# Mutating a minibinder against an acyl-CoA thioesterase

The binder covers a surface of an Acholeplasmataceae bacterium acyl-CoA thioesterase made of helices, strands and loops, where charged side chains lie among hydrophobic ones. All structures and outcomes here are computed, not measured, and real binding may differ.

Target sequence: MRVKTKIIPRYQETDQMGVIHHSVYPVWYECGRTDFCKTLGMPFHEIEKRGLSQALVELNVKYHRPAYYGDELELMTELVAVTGVRLVFAYEIYNQKGELINTGLTTLAWLNENFKPQNISRRYPDIYEKLTRVAGGENRQKEKEEEEYLRNFNR

Starting binder, 68 residues: SPYDSNSIAVLSDGEIVYLPLFPTEEEFRAAIKEVEREGKSIYFAGKKLTEEQAVALWRGVMEVYNDR

Predicted starting complex, target first:
Amino acid sequence: MRVKTKIIPRYQETDQMGVIHHSVYPVWYECGRTDFCKTLGMPFHEIEKRGLSQALVELNVKYHRPAYYGDELELMTELVAVTGVRLVFAYEIYNQKGELINTGLTTLAWLNENFKPQNISRRYPDIYEKLTRVAGGENRQKEKEEEEYLRNFNR
Amino acid sequence: SPYDSNSIAVLSDGEIVYLPLFPTEEEFRAAIKEVEREGKSIYFAGKKLTEEQAVALWRGVMEVYNDR
């Protein structure tokens, strides 16, 4: 499952070099995760009411081409791994010319209301089942797949 | 009302806080004290965090980050 998010860069996001500042991309990735979870029928506010948060643990960003104010970007978000306490999303951003400008990877942790790691496979089996059903690839070994994916992305 | 991030810790000026940048609790607490001295606050999931809440968040993230 890949979820599309429209991104319209704002003028204030431009740096002194005339391109979108490198720190903006993780915020765009969060918009993609928000849309992904909403598409699954699990909007963040409903998950939070059940005492569950997602917290960023690891971030990888590759800058292939700049983005500019006035661009019309398409962010593609995919869930590539899920375990009881972690989930990994991958991101691709295309500009209006169809060029790949950015790729990214985030590892999120499930935390309870006390910010302790929460195993969702046991406590929230409905959420876990939805996520495992849409996790990308045919490889079903989620921790091994996650480790392999992260190694290959960082090369 | 609060800040627009649900899964990323941010300061009141919008700066992203990457929690694993701080390898020890002592270093993270020192960073929080500096943030507070500058008149800023840490937010997560749309909520302003107390120092102890921010430390709890850091511990939870680091537990997952270090579990490899």

Each mutant is built on the incumbent, the best design so far, and compared with it. Mutations always refer to the binder.

## Asn6Pro + Thr24Asn + Tyr65Lys + Asp67Met

Problem: Is this mutant predicted to bind better or worse than the incumbent?

Solution: Better, and it becomes the incumbent. In the N-terminal loop, Pro6 gives up a backbone hydrogen bond to target Glu30 but packs against Glu30 and Phe44. On helix 2, Met67 trades a salt bridge with target Arg86 for contact with Pro117 and a backbone hydrogen bond to Asn154. Lys65 still touches target Val57; Asn24 makes no lasting contact. Added nonpolar packing may explain the gain.

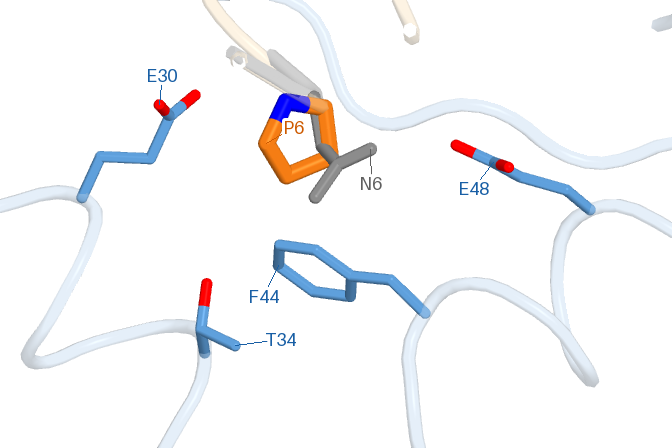
Asn6Pro beside target Glu30 and Phe44, with the old side chain gray, the new one orange and target residues blue. In every panel, a dashed line is a polar contact in that particular model; the text counts only contacts that most of the models share.

## Ala45Pro + Gln53Leu + Ala56Ser + Arg68Lys

Problem: What would you expect from these mutations?

Solution: Expect much weaker binding, with no reliable pose. In the incumbent, Ala56 rests against target Phe115 and Arg68 pairs with target Glu58, while Ala45 and Gln53 only graze the surface. Serine may suit the aromatic neighbour poorly, or proline may distort its loop.

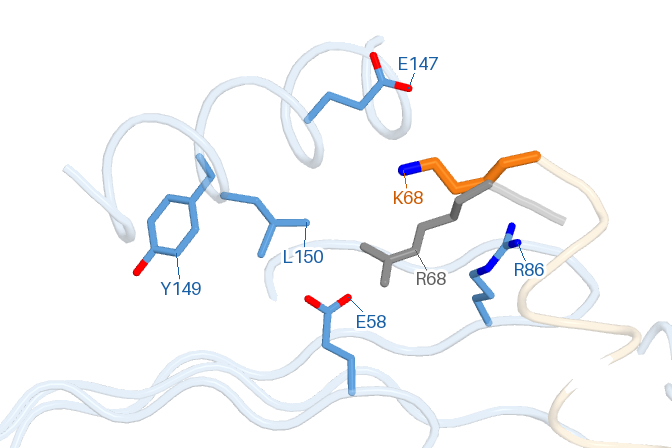
Arg68Lys with target Glu58 and Arg86.

## Ser7Gln + Glu63Lys + Asn66Arg + Arg68Glu

Problem: How would you characterise this mutant's bound state?

Solution: It is predicted to be greatly destabilised, leaving its placement uncertain. The incumbent's Ser7 hydrogen-bonds to target Glu30 and Arg33, and glutamine may be too long to do likewise. The other mutations alter charges at the binder's C-terminal end, including the partner of target Glu58.

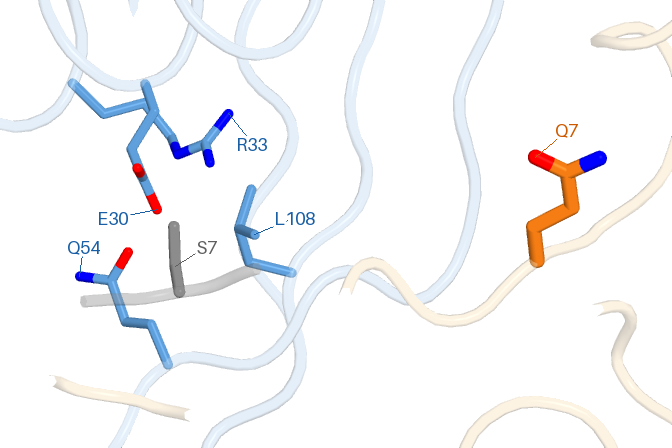
Ser7Gln, overlaid on the earlier pose, with target Glu30, Arg33 and Gln54.

## Val64Glu + Lys65Asn + Asn66Leu

Problem: Do these mutations make a better binder?

Solution: No, a far worse one in the prediction, without a dependable pose. The incumbent's Val64 nestles among target Val57, Arg86, Ala109 and Pro117. Burying a carboxylate in that mostly nonpolar patch is plausibly costly, even near an arginine. Lys65, another Val57 contact, changes too.

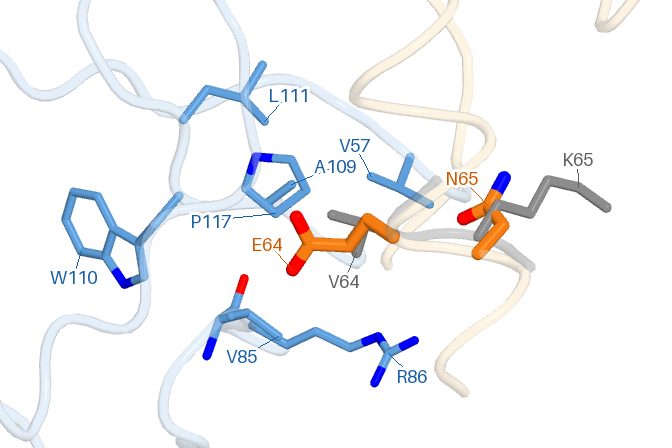
Val64Glu and Lys65Asn, overlaid on the earlier pose, with target Val57, Arg86, Ala109 and Pro117.

## Tyr18Asp + Leu57Thr + Gly60Phe + Arg68Leu

Problem: Is this mutant better, worse or tied?

Solution: Far worse, as predicted, and no clear pose emerges. Aspartate removes a ring lying along target Leu56, Glu58 and Leu59, and brings like charge toward Glu58. Threonine shortens a contact with target Phe115, phenylalanine may crowd the space beside Gly60, and Leu68 cannot form a salt bridge.

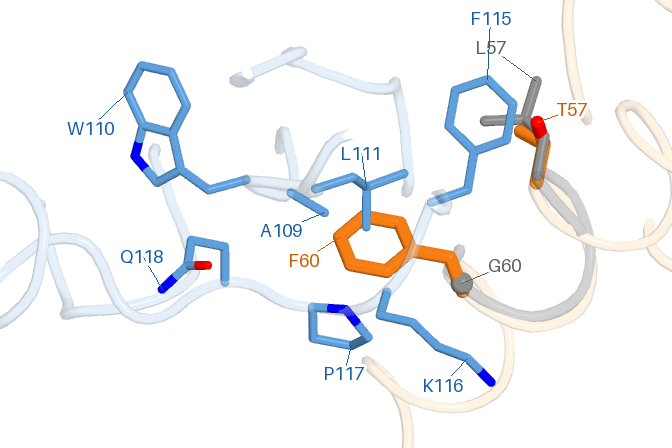
Gly60Phe and Leu57Thr, overlaid on the earlier pose, with target Leu111, Phe115 and Pro117.

## Pro6Gly + Ser7Phe + Ala45Gly + Gly60Ala

Problem: What happens to binding with these mutations?

Solution: Predicted binding gets much weaker, and the pose is unresolved. Phe7 lacks the hydroxyl that serves target Glu30 and Arg33, while Gly6 lacks the ring that meets target Phe44. Two new glycines may also loosen the binder's loops.

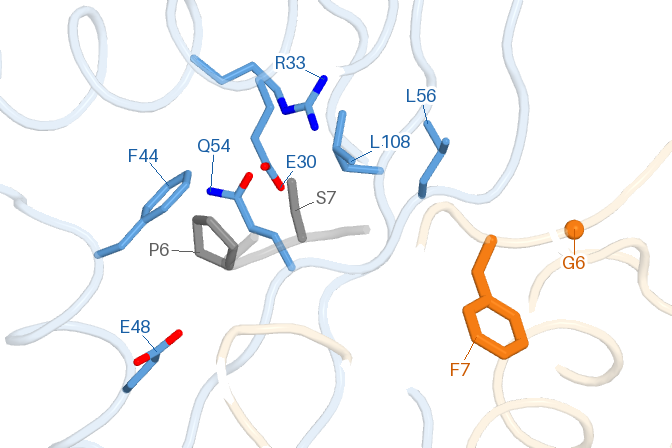
Ser7Phe and Pro6Gly, overlaid on the earlier pose, with target Glu30, Arg33 and Phe44.

## Ser5Gln + Ile8Val + Ile16Asn + Phe44Tyr

Problem: Does this mutant bind better or worse than the incumbent?

Solution: Worse, the prediction says. Gln5 touches target Glu30 without serine's hydrogen bond. Val8 keeps target Leu56 but loses Pro26 and Glu30, Asn16 also leaves Pro26, and Ser7 loses its backbone bond to Glu30. Binder Tyr44 gains hydrogen bonds to target Ser53 and the Gln54 backbone, apparently too little to compensate.

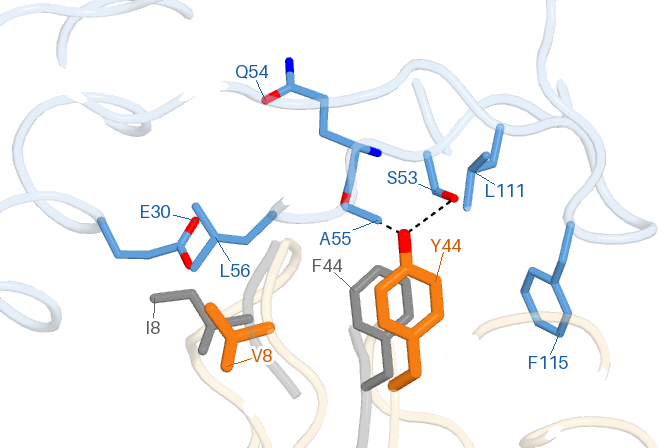
Phe44Tyr and Ile8Val with target Glu30, Ser53, Gln54 and Leu56.

## Ser7Thr + Arg29Lys + Ala31Phe + Arg37Glu

Problem: What would you expect of this combination?

Solution: Expect stronger binding, and all four mutations carry forward. Thr7 keeps the hydrogen bonds to target Glu30, Arg33 and the Leu56 backbone, and adds packing against target Phe44, presumably through its methyl group. Tyr18 loses contact with target Glu58. The three helix 1 mutations make no lasting target contact, though they could contribute indirectly.

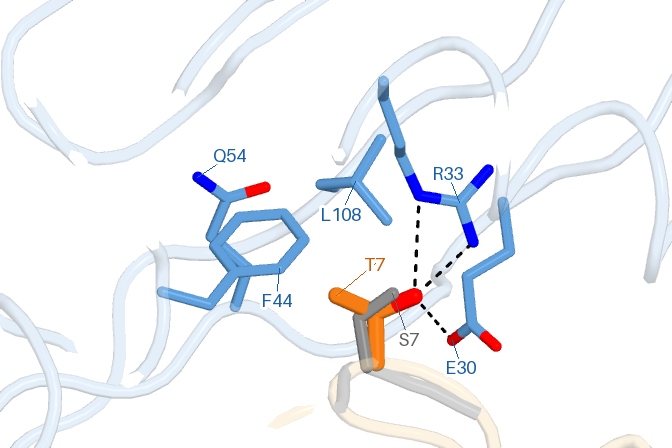
Ser7Thr with target Glu30, Arg33 and Phe44.

## Pro20Glu + Phe44Leu + Arg68Lys

Problem: How do these mutations affect the bound state?

Solution: The modelled complex is severely destabilised and has no trustworthy pose. The incumbent's Pro20 touches target Val57, and its Phe44 covers target Ser53, Ala55 and Phe115. A charge beside valine and a smaller, nonaromatic side chain could each weaken that packing.

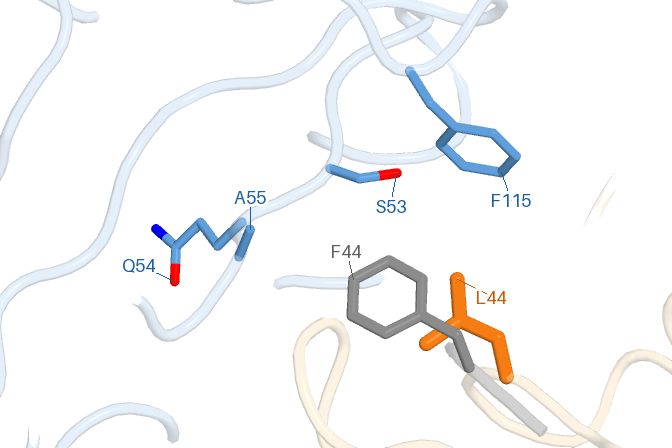
Phe44Leu with target Ser53, Ala55 and Phe115.

## Ser5Arg + Thr7Tyr + Phe44Asn + Arg68Phe

Problem: Is this mutant a better binder?

Solution: No, it is predicted to be much worse, and cannot be placed reliably. Ser5 and Thr7, both hydrogen-bonded to target Glu30, give way to bulky residues that may not fit. Asn44 meanwhile removes the binder's ring from target Phe115.

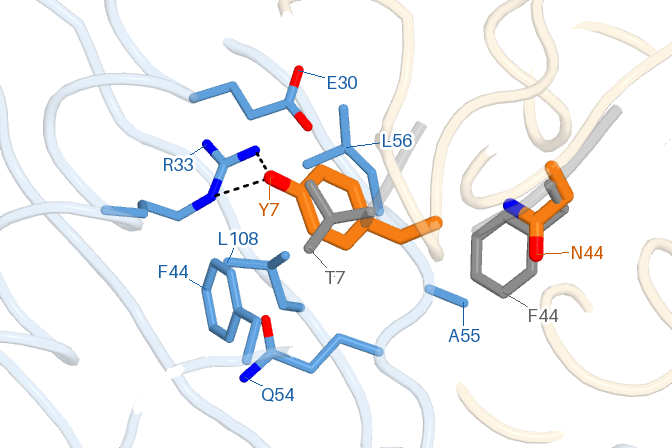
Thr7Tyr and Phe44Asn with target Glu30, Arg33 and Ala55.

## Ile8Val + Pro20Met + Val61Leu + Arg68Ala

Problem: Would you tag this mutant better, worse or tie?

Solution: Worse, by a large predicted margin, with the pose in doubt. Pro20 and Val61 both meet target Val57 in the incumbent, and Ile8 lies against target Glu30. Their replacements remain hydrophobic, so shape may be the trouble, though the contacts do not settle it.

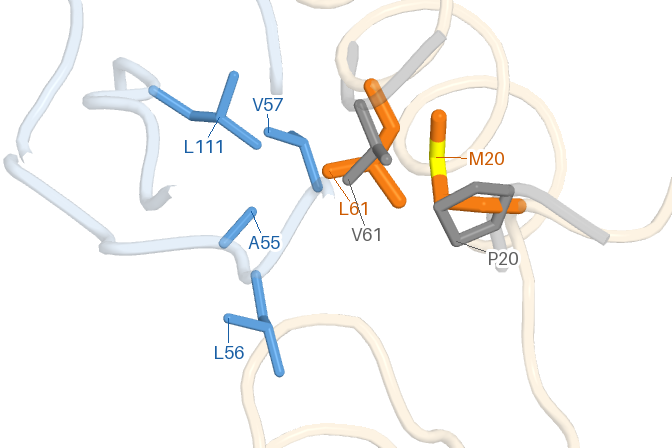
Val61Leu and Pro20Met with target Ala55, Val57 and Leu111.

## Thr7Phe + Gly39Asn + Ala56Lys + Val64Leu

Problem: What happens if we adopt these mutations?

Solution: Computed binding weakens sharply, with no convincing pose. Position 7 again loses its hydroxyl. Lys56 puts a long, charged side chain where alanine meets target Phe115, and Leu64 may overfill the site by target Ala109 and Pro117. Gly39 has no lasting target contact to lose.

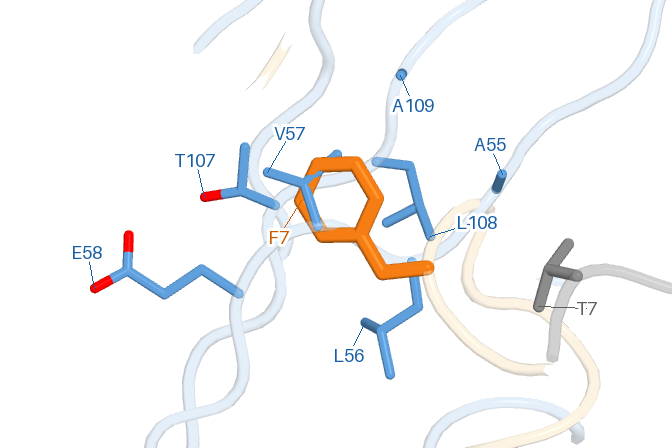
Thr7Phe, overlaid on the earlier pose, with target Leu56, Val57 and Leu108.

## Asp4Tyr + Tyr18Phe + Leu21Glu

Problem: Do these mutations leave binding better or worse?

Solution: Better, by prediction, making this the new incumbent. Phe18 keeps target Leu56 and Leu59 and regains Glu58, suggesting that the ring matters more than the hydroxyl. Tyr4 brushes target Phe44 and Glu48, which aspartate does not reach, and Glu21 makes no lasting contact. No mutation can be credited alone.

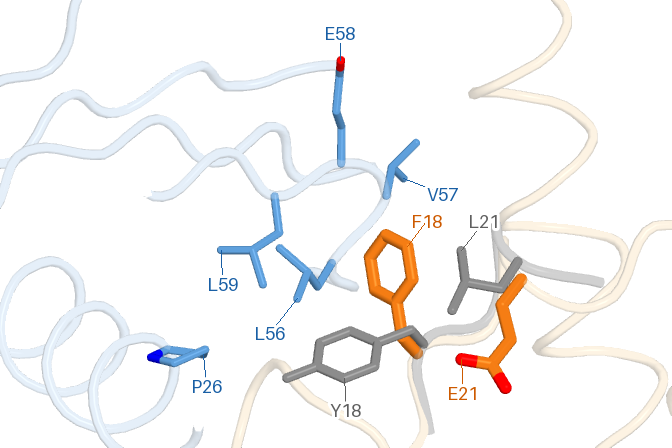
Tyr18Phe and Leu21Glu with target Leu56, Glu58 and Leu59.

## Pro6Asn + Thr7Ser + Met67Asp

Problem: What would you expect from restoring these starting residues?

Solution: Expect weaker binding. Asn6 recovers its backbone bond to target Glu30, but Ile8 loses its own, and Ser7 no longer reaches target Phe44. Asp67 makes a backbone bond to target Arg86 while surrendering methionine's contacts with Pro117, Tyr149 and Leu150. This supports the three earlier mutations as a group, probably for their packing.

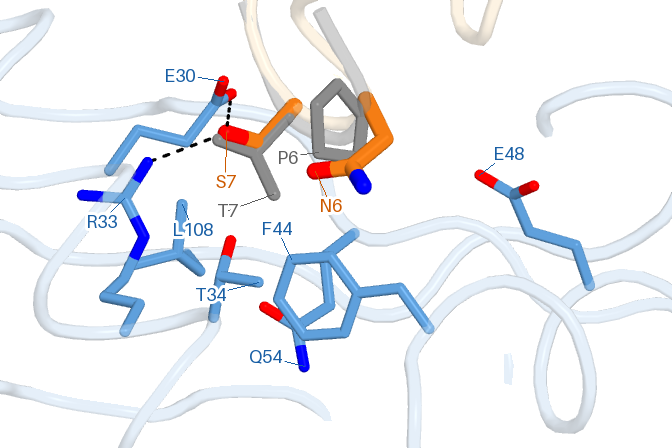
Thr7Ser and Pro6Asn with target Glu30, Arg33 and Phe44.

## Pro20Glu + Leu57His + Met67Leu + Arg68Lys

Problem: How would you describe the effect on the bound state?

Solution: Strong destabilisation is predicted, and no pose is credible. Polar residues replace Pro20 at target Val57 and Leu57 at target Phe115, plausibly a poor match for both. Branched Leu67 may also miss methionine's reach toward target Tyr149 and Leu150.

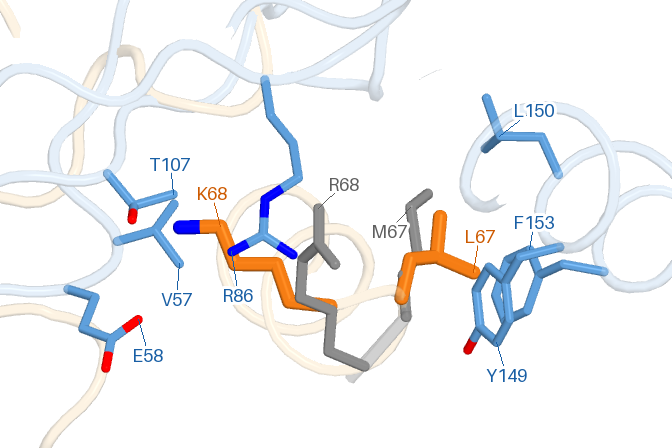
Met67Leu and Arg68Lys, overlaid on the earlier pose, with target Arg86, Tyr149 and Leu150.

## Thr7Val + Phe44Arg + Glu63Ser + Lys65Arg

Problem: Does this set improve the binder?

Solution: No, the prediction is far worse, with no settled pose. Valine matches threonine's shape but has no hydroxyl for target Glu30 and Arg33. Arg44 brings charge to target Ala55 and Phe115, and Ser63 shortens a side chain touching target Pro117 and Phe153. Any of these could contribute.

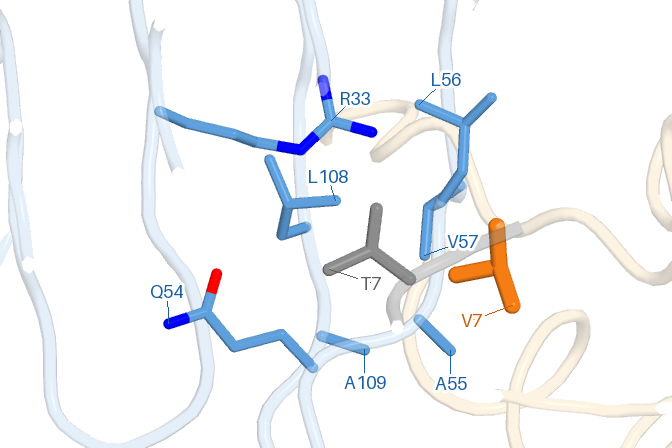
Thr7Val, overlaid on the earlier pose, with target Arg33, Gln54 and Leu56.

## Ile8Pro + Ile16Val + Leu49Tyr

Problem: How does this mutant rate: better, worse or tie?

Solution: Far worse in the model. Pro8, which has no backbone NH, loses the hydrogen bond to target Glu30 and the contact with Leu56. Neighbouring Thr7 loses its bonds to target Glu30 and Arg33, gaining only packing against Arg33 and Leu108. Val16 scarcely reaches target Val27, while Tyr49 still meets Phe115. Disruption of the N-terminal loop is the likeliest cause.

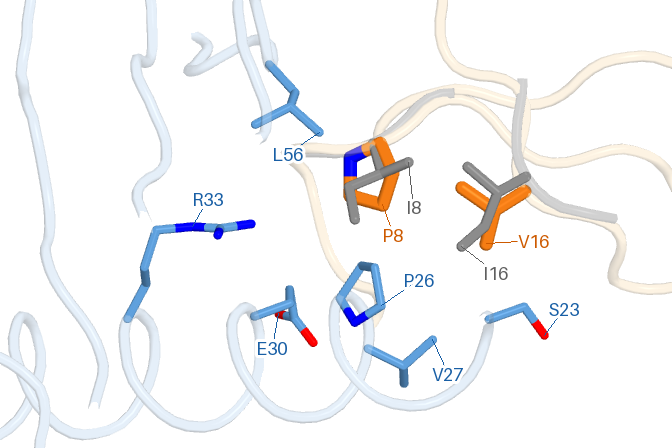
Ile8Pro and Ile16Val with target Val27, Glu30, Arg33 and Leu56.

## What this target wants

The best design is the Asp4Tyr + Tyr18Phe + Leu21Glu mutant, which also carries Asn6Pro + Thr24Asn + Tyr65Lys + Asp67Met and Ser7Thr + Arg29Lys + Ala31Phe + Arg37Glu. It is predicted to bind far better than the start, with a confidently modelled interface.

Final sequence: SPYYSPTIAVLSDGEIVFLPEFPNEEEFKAFIKEVEEEGKSIYFAGKKLTEEQAVALWRGVMEVKNMR

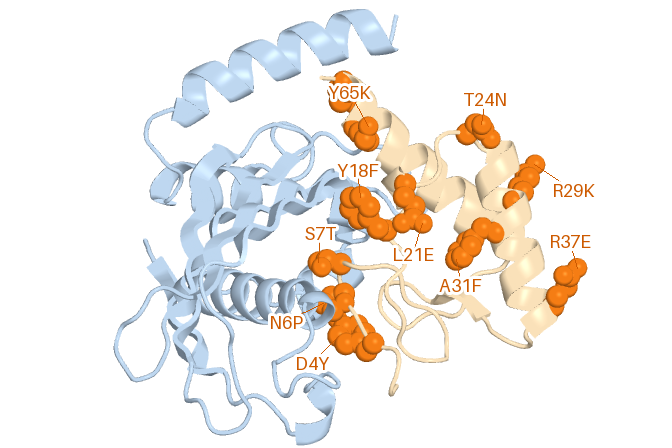
The final complex, with the target pale blue, the binder pale orange and side chains that differ from the start as orange spheres.

Because mutations come in groups, preferences at single positions are inferences. The predictions favor a hydrogen-bonding loop at target Glu30 and Arg33: binder Ser5, Pro6, a small hydroxyl side chain at 7, preferably threonine, and Ile8 with its backbone NH free to bond.

Elsewhere they favor closely fitted, mostly nonpolar packing. Binder Phe18 lies along target Leu56 to Leu59, and binder Pro20 and Val61 meet target Val57. Binder Phe44, Leu49, Ala56 and Leu57 gather around target Phe115, while binder Val64 and Met67 flank target Pro117.

The predictions disfavor bulk or loss of the hydroxyl at binder position 7, proline at 8, and polar or larger residues at the snug hydrophobic contacts. Every mutant replacing binder Phe44 or Arg68 also fares worse, although Arg68 ends up near the like charge of target Arg86, so its own value remains unclear.